Designing a nanobody against RNA polymerase subunit sigma-54

The target was a protein annotated as RNA polymerase subunit sigma-54, from unclassified Betaproteobacteria. Its sequence may represent a single domain: MQIPLQITIRDFSHSPALSSRIREKAEKLQDLHPGIVSCRVTVEELGKHQRHGHHFRARVDVRIPGKELVAHHEDEDAFAALREAFDSVRRQLEEAARPTRREIKARSPVGSA

The binding site combined a strand near the target's N terminus, a neighbouring helix and the loop between them. The starting binder was this nanobody: QVQLQESGGGLVQPGGSLRLSCSASGSNIVVDDMGWYRQALGKQRELVANILIDGTTKYIDSVKGRFTISRDNAKNMVYLQMNSLKPEDTAVYFCNALILPNPRSHTLNQYWGQGTQVTVSS

Computed backbone of the complex, before any changes:
């Protein structure tokens, strides 16, 4: 992967299939958004597994110049939690690339310094 | 202390072959994905080939059928056999790997080698 990538897997056994999927999703995200400077991904099995079976939280932390974009999602399937967290960060990246009406209006009204 | 070290680069004529090697070194490391990237002058670094610990491979389209990636898990080695080389394959080739740097770590970090030059020229 062209940018720094860290993958942390906590409270369950490491899976090469999971780490490979994380790398694949991070690479696709960078291909769509060349401004990304780093990506950190954490997948964790939550401590409530006794009542609900296996339950996972995926966190995706993507940095661009001047911003940190973060999402997390929980699911009984670690791959599903991962997919949703990446989809959320992708949507945040798309929003960060768009000017807003409030930003345009608030910054520079015509006729003021 | 995790280090990746490439070897096997050089100057070859079009149609020639080279074999790149990369070793991952460090005490009690676990090496996950390994792969090769390349960077031509004035271009961004791009994936060439990747290989998972289970032997699953991926190649970019421009090298399929000409390049073969393989690994030796006992030695933490990855290889790139490059056949039918073309001038457009000229680049610095970098080894890359995801590695657990010690047995108590839960974090795979990405590591890079220093690169080895491949030049395909008449």
């Amino acid at each position: 992967m062209q940018i720094p990538l860290q993958i942390t897997i906590r409270d369950f056994s490491h899976s090469p299939a999971l780490s490979s999927r994380i790398r694949e999703k991070a690479e696709k995200l960078q291909d769509l958004h060349p401004g990304i400077v780093s990506c950190r991904v954490t997948v964790e099995e939550l401590g409530k597994h006794q009542r609900h079976g296996h339950h996972f939280r995926a966190r995706v932390d993507v940095r661009i110049p001047g911003k940190e974009l973060v999402a997390h999602h929980e699911d009984e399937d670690a791959f599903a939690a991962l997919r949703e967290a990446f989809d959320s960060v992708r949507r945040q990246l798309e929003e960060a690339a768009r000017p807003t009406r409030r930003e345009i209006k608030a910054r520079s009204p015509v006729g003021s310094a | 202390q995790v280090q990746l070290q490439e070897s096997g680069g050089g100057l070859v004529q079009p149609g020639g072959s080279l074999r790149l090697s990369c070793s991952a070194s460090g005490s009690n490391i676990v090496v996950d994905d390994m792969g090769w990237y390349r960077q031509a002058l004035g271009k961004q670094r791009e994936l060439v080939a990747n290989i998972l610990i289970d032997g699953t491979t991926k190649y970019i389209d421009s090298v399929k059928g000409r390049f073969t990636i393989s690994r030796d898990n006992a030695k933490n080695m990855v290889y790139l056999q490059m056949n039918s080389l073309k001038p457009e394959d000229t680049a610095v080739y970098f080894c890359n790997a995801l590695i657990l740097p010690n047995p108590r770590s839960h974090t795979l970090n990405q590591y890079w080698g220093q690169g080895t030059q491949v030049t395909v020229s008449s």

All structures and binding effects described here were computed, not measured. Numbering runs sequentially along each chain, without following an antibody scheme.

At the start, binder residues 106 to 110 in CDR3 paired backbone to backbone with the target strand at I9, I7 and L5. CDR1, CDR2 and framework Y37 met the target helix around P16, S20 and R23. Each mutant was made from, and compared with, the best design so far, called the incumbent.

The first mutant combined L108I and Q110Y. L108 had paired with and leaned against target I7, while Q110 hydrogen-bonded to the backbone of target I3 and L5. Predicted affinity fell. No reliable binding arrangement emerged, so contacts could not explain the loss.

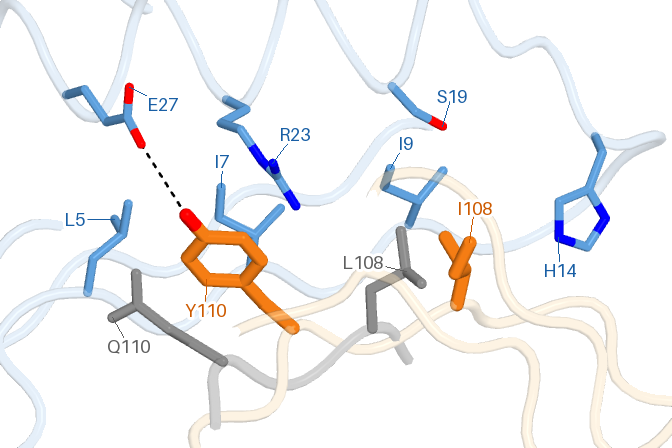
L108I and Q110Y are shown near target L5, I7 and R23, with old side chains gray, new ones orange and target residues blue. Only one of the repeated predictions is pictured each time, with dashes for its possible hydrogen bonds; a bond that most other predictions lack is treated as absent in the text.

The next mutant paired L100R with Q110Y. L100, in CDR3, had no lasting target contact, whereas Q110 held one end of the strand pairing. Predicted binding was reduced, and the complex was again uncertain. Suspicion fell on the shared tyrosine, although it had not been tested alone.

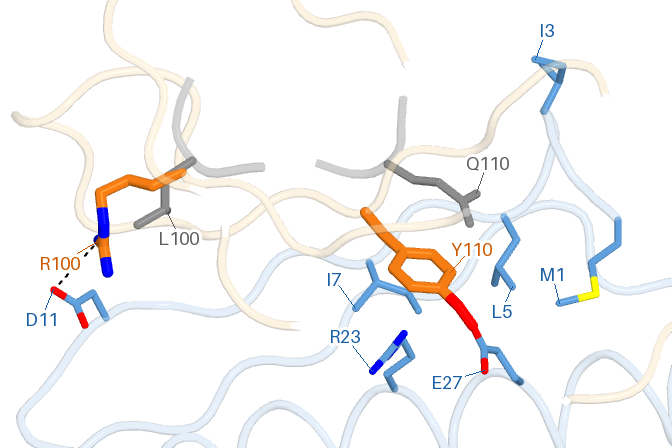
L100R and Q110Y are shown with target L5, D11, R23 and E27.

T107M and N109F replaced two polar CDR3 residues. T107 had rested against target Q6 and hydrogen-bonded to T8, and N109 had bonded to Q6. The pair was predicted to diminish binding. No dependable model resulted, but hydrophobic side chains plausibly suited this polar face of the strand poorly.

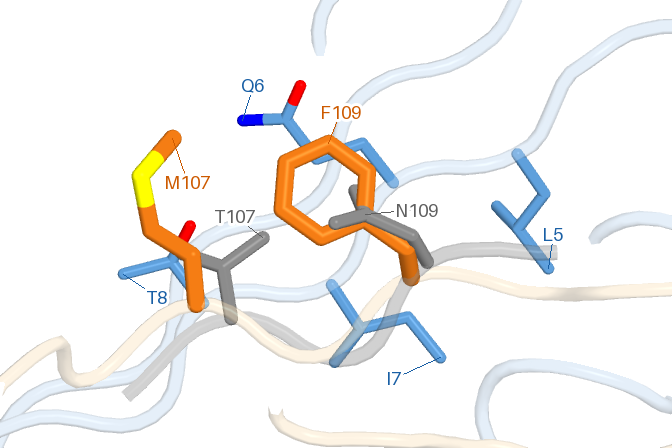
T107M and N109F are shown beside target Q6, I7 and T8.

D32E and D33E lengthened two CDR1 acids by one carbon each. D32 had hydrogen-bonded to target H14 and S19, and D33 had formed a salt bridge with target R23. Predicted affinity rose sharply, and this mutant became the incumbent. E32 kept both bonds and also lay against H14. E33 kept the salt bridge, pressed against R23 and gained a hydrogen bond to target S20. The extra reach probably fitted the helix better while preserving charge, outweighing lost bonds from binder N96 to target R23 and binder Q110 to target I3. Neither substitution could be credited separately.

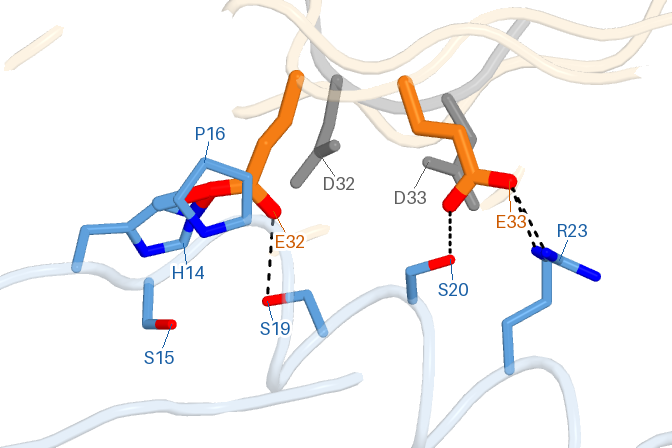
D32E and D33E are shown with target H14, S19, S20 and R23.

L100R and Q110Y were then tried with both glutamates in place. L100 still lacked a steady partner, and Q110 paired with and touched target L5. Predicted affinity was lower. R100 found no stable contact, while Y110 kept L5, reached target R23 and hydrogen-bonded to E27. However, binder E32 and L108 lost their packing against target H14, which may have cost more than the tyrosine added.

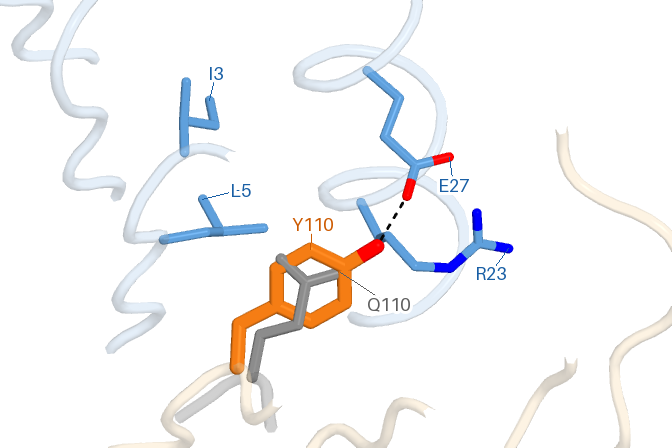
Q110Y is shown among target I3, L5, R23 and E27.

In CDR2, L52F and I53W introduced aromatic rings where L52 had rested on target P16 and I53 had only grazed it. The modelled interface deteriorated badly. F52 touched target P16 and S20, but W53 had no steady partner, and binder E33 switched its hydrogen bond from target S20 to S19. The added bulk may have shifted the binder's seat on the helix.

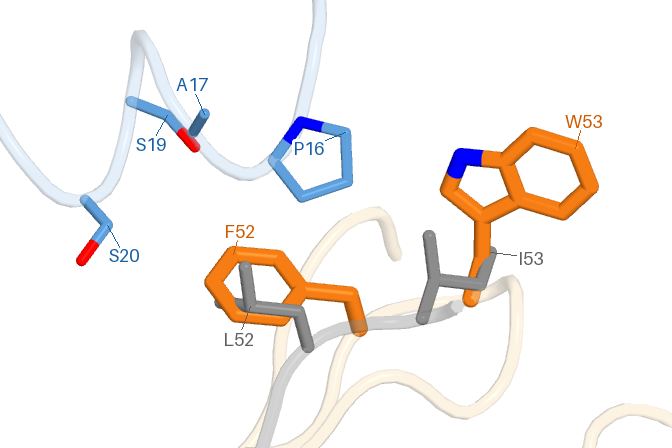
L52F and I53W are shown near target P16, S19 and S20.

I53Y came with L108N. I53 had brushed target P16, and L108 had lain against target I7 and H14. Predicted binding was greatly reduced, and the binder could not be placed reliably. A polar amide beside I7, another large ring at 53, or both could have been responsible.

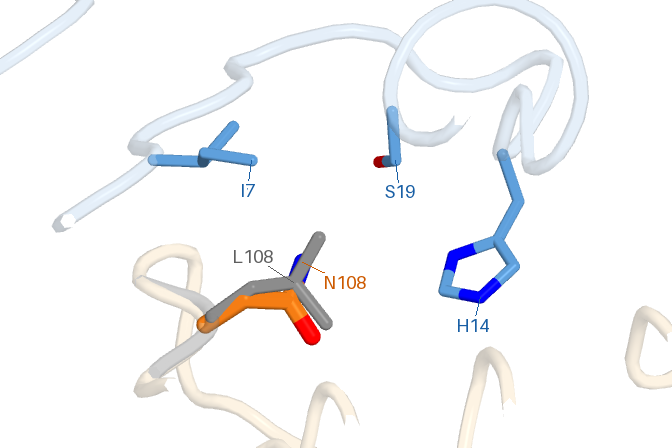
L108N is shown with target I7, H14 and S19.

E33V and L98D altered two partners of target R23. E33 had supplied the salt bridge and a bond to target S20, while L98 in CDR3 also touched target I7 and S19. Predicted affinity fell steeply, with no trustworthy structure. Valine could not form a salt bridge, and aspartate probably paid a penalty for shedding water where leucine had been packed.

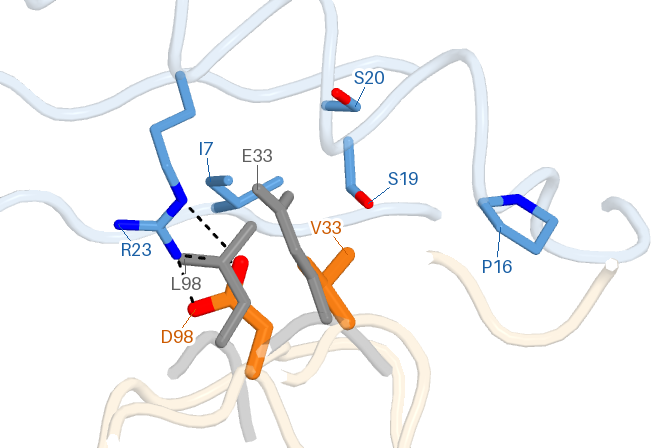
E33V and L98D are shown around target I7, S19, S20 and R23.

L52N and L98G replaced the leucine on target P16 and the one spanning target I7, S19 and R23. Together they were predicted to diminish binding severely. The complex was poorly defined, but the likely cost was lost hydrophobic surface, since asparagine is polar and glycine has no side chain to fill the space.

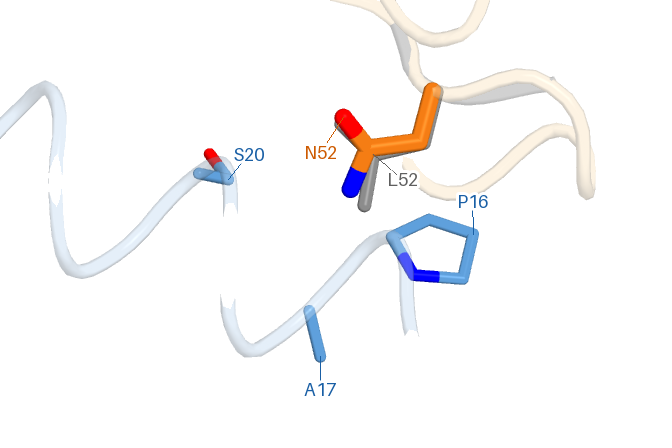
L52N is shown near target P16, A17 and S20, with the mutant laid onto the incumbent's pose.

L98F and L100V kept both positions hydrophobic. L98 had contacted target I7, S19 and R23, and L100 nothing consistently. Predicted affinity was much lower, and no convincing placement was found. If position 98 was responsible, it needed leucine's size and shape as well as its hydrophobicity.

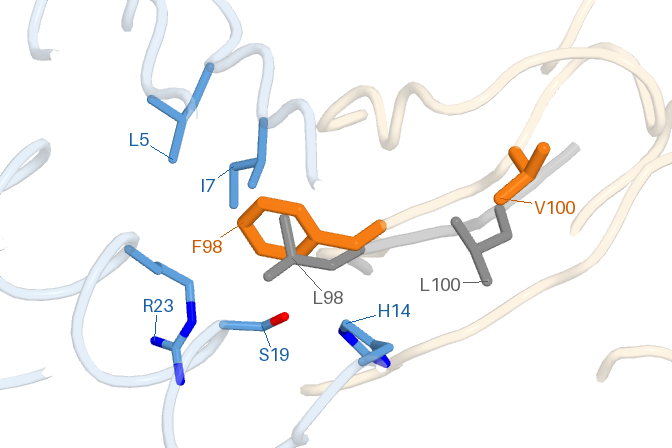
L98F and L100V are shown with target I7, H14, S19 and R23.

L52R and L108I changed the leucine on target P16 and the one against target I7 and H14. The modelled interface deteriorated markedly. I108 preserved the old contacts and R52 touched target P16 and A17, while binder E33 lost its close fit against target R23. These modest changes did not readily explain so large a loss, though a long, charged side chain may have suited P16 poorly.

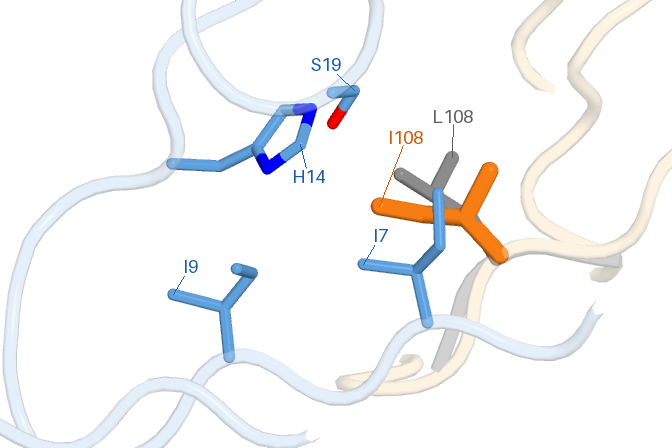
L108I is shown beside target I7, I9, H14 and S19.

L52R was next combined with L108F, again replacing the leucines on target P16 and on I7 and H14. Predicted binding was strongly reduced. R52 bonded to the P16 backbone and touched P16 and S20. F108 kept the strand pairing and H14 but lost its packing with I7, and binder W112 left target Q2. With arginine common to both mutants, it became the likelier liability.

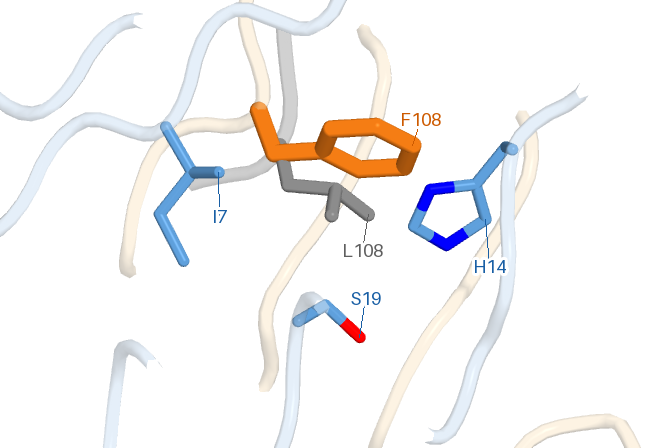
L108F is shown beside target I7, H14 and S19.

L98Y and L108G enlarged one side chain and removed another. Both leucines had touched target I7, with L98 also on S19 and R23 and L108 on H14. Predicted affinity fell a long way, leaving no reliable complex. Glycine may have loosened the paired strand, and tyrosine may have crowded its neighbours.

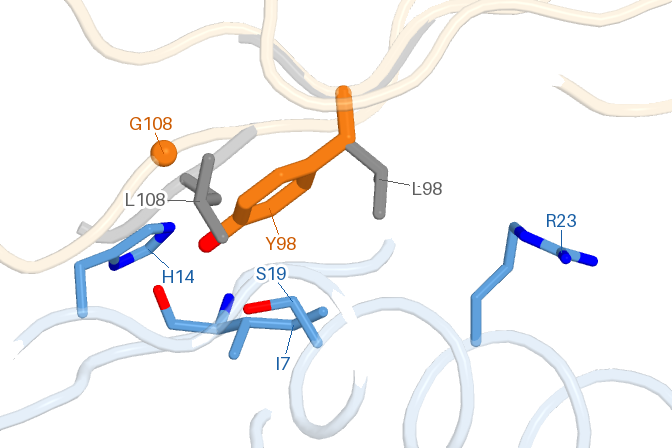
L98Y and L108G are shown near target I7, H14 and R23, with the mutant laid onto the incumbent's pose.

H106S and Q110V changed the two ends of the paired strand, where H106 had bonded to the backbone of target I9 and Q110 to that of L5. Predicted affinity was far lower. S106 kept the pairing but lost histidine's additional bond to I9. V110 touched target L5 and R23 but no longer paired with L5, and binder N109 lost its bond to target Q6. The strand seemed to fray, suggesting that even backbone bonds depended on the side chains around them.

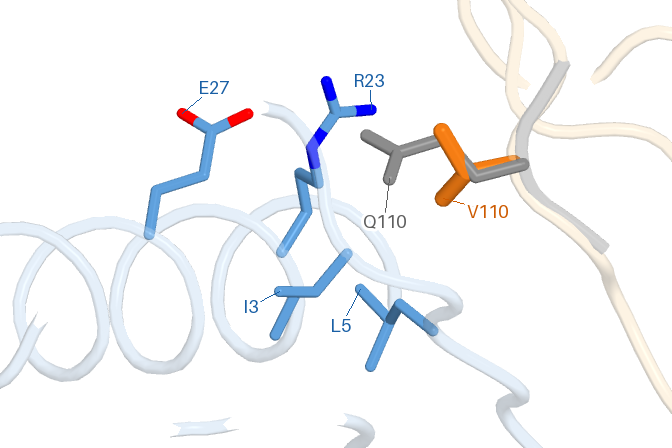
Q110V is shown among target I3, L5, R23 and E27.

L100I accompanied T107D. L100 had no regular partner, while T107 rested on target Q6 and bonded to T8. Predicted binding was reduced. I100 stayed unengaged, and D107 hydrogen-bonded to both Q6 and T8. Yet binder N109 lost its bond to Q6 and binder L108 left target H14, so the aspartate may merely have traded one interaction for others.

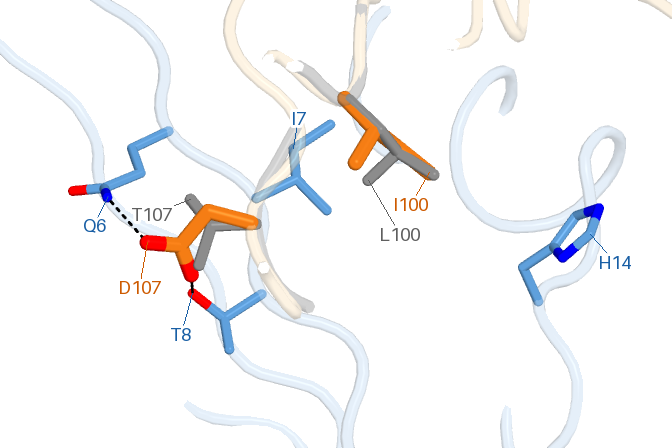
L100I and T107D are shown with target Q6, T8 and H14.

L100R and L108I were then tried together. L100 had made no persistent contact, and L108 had paired with target I7 while touching I7 and H14. The combination was predicted to boost binding and became the incumbent. R100 now hydrogen-bonded to H14. I108 kept only the backbone pairing, and binder T107 lost its bond to target T8. Isoleucine may have left H14 accessible to arginine, which had found no steady partner alongside L108. Each substitution had appeared in losing mutants, so either they cooperated here or their earlier companions had masked a benefit.

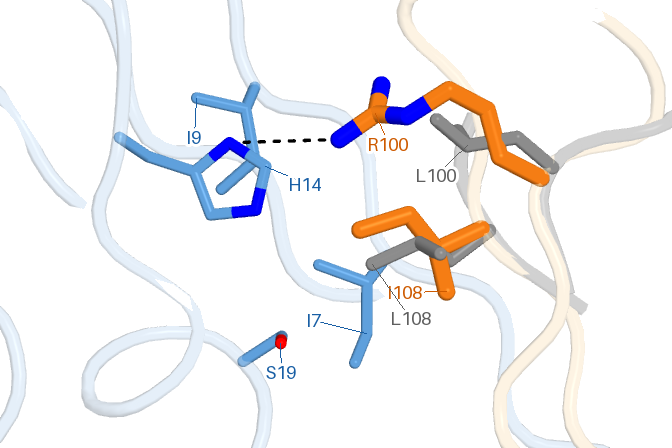
L100R and L108I are shown with target I7, I9, H14 and S19.

N50D and K58R followed in CDR2. N50 had only skimmed target S20 and R23, and K58 had formed a salt bridge with target E24. Predicted affinity fell. D50 gained a salt bridge to R23, while R58 kept E24 and bonded to S20. R58 also brought its positive charge close to R23, and that repulsion may have outweighed the gains.

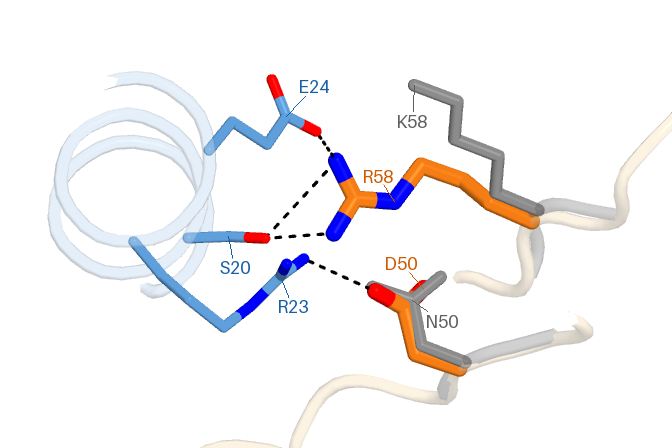
N50D and K58R are shown facing target S20, R23 and E24.

N50K and L98Y replaced the asparagine at the fringe of target S20 and R23 and the leucine against S19 and R23. The modelled interface deteriorated severely. K50 bonded to S20 but sat near the like charge of R23, and Y98 touched target L5 and R23. Binder E33 and L52 lost their contacts with S20, and binder I53 left target P16. Repulsion, bulk or both probably disturbed the fit to the helix.

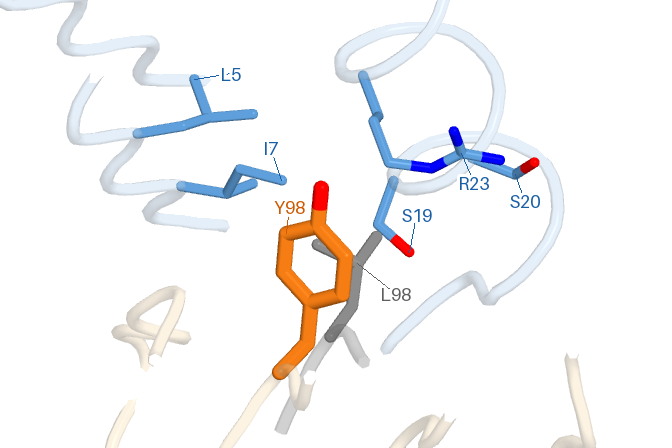
L98Y is shown among target L5, I7, S19, S20 and R23.

L52P and T107N changed residues that had lain against target P16 and S20 and against target Q6, respectively. Predicted binding was much reduced. P52 kept only a glancing contact with S20. N107 bonded to target T8 but no longer rested on Q6, and binder N109 lost its bond there. New bonds from binder H106 and Q110 to the target backbone apparently could not make up for these losses.

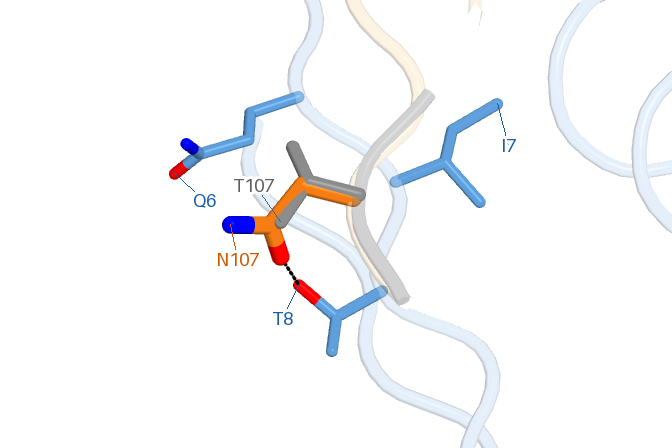
T107N is shown beside target Q6, I7 and T8.

The best design overall carried D32E, D33E, L100R and L108I. Its interface was modelled with confidence, and its predicted affinity was far higher than that of the starting nanobody. Its sequence was: QVQLQESGGGLVQPGGSLRLSCSASGSNIVVEEMGWYRQALGKQRELVANILIDGTTKYIDSVKGRFTISRDNAKNMVYLQMNSLKPEDTAVYFCNALIRPNPRSHTINQYWGQGTQVTVSS

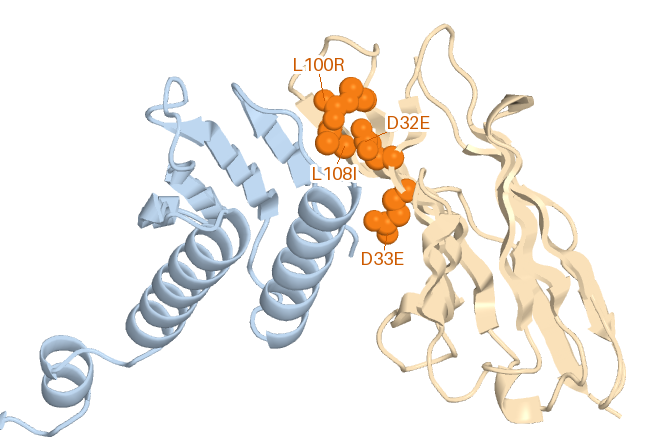
The whole final complex is shown with the target pale blue, the binder pale orange and the side chains that differ from the start as orange spheres.

Taken together, the predictions favored a binder that held both the strand and the helix, although paired substitutions left each position's preference an inference. Along the strand, they favored backbone pairing from binder H106, I108 and Q110 to target I9, I7 and L5, with neutral, polar T107 and N109 facing target Q6. Binder position 108 suited an aliphatic side chain, with isoleucine doing best when R100 could reach target H14.

On the helix, the predictions favored glutamates at binder positions 32 and 33, with E33 engaging target S20 and R23, although E32 was not among the final contacts. Leucines at 52 and 98 supplied the packing, while binder Y37 bonded to target R23 and E27 and binder K58 bridged to target E24. They disfavored aromatic bulk at binder positions 52, 53 and 98, any other tested replacement of those two leucines, tyrosine or valine at 110, and positive charge close to target R23. New contacts alone did not ensure higher predicted affinity, so each had to be weighed against those lost elsewhere.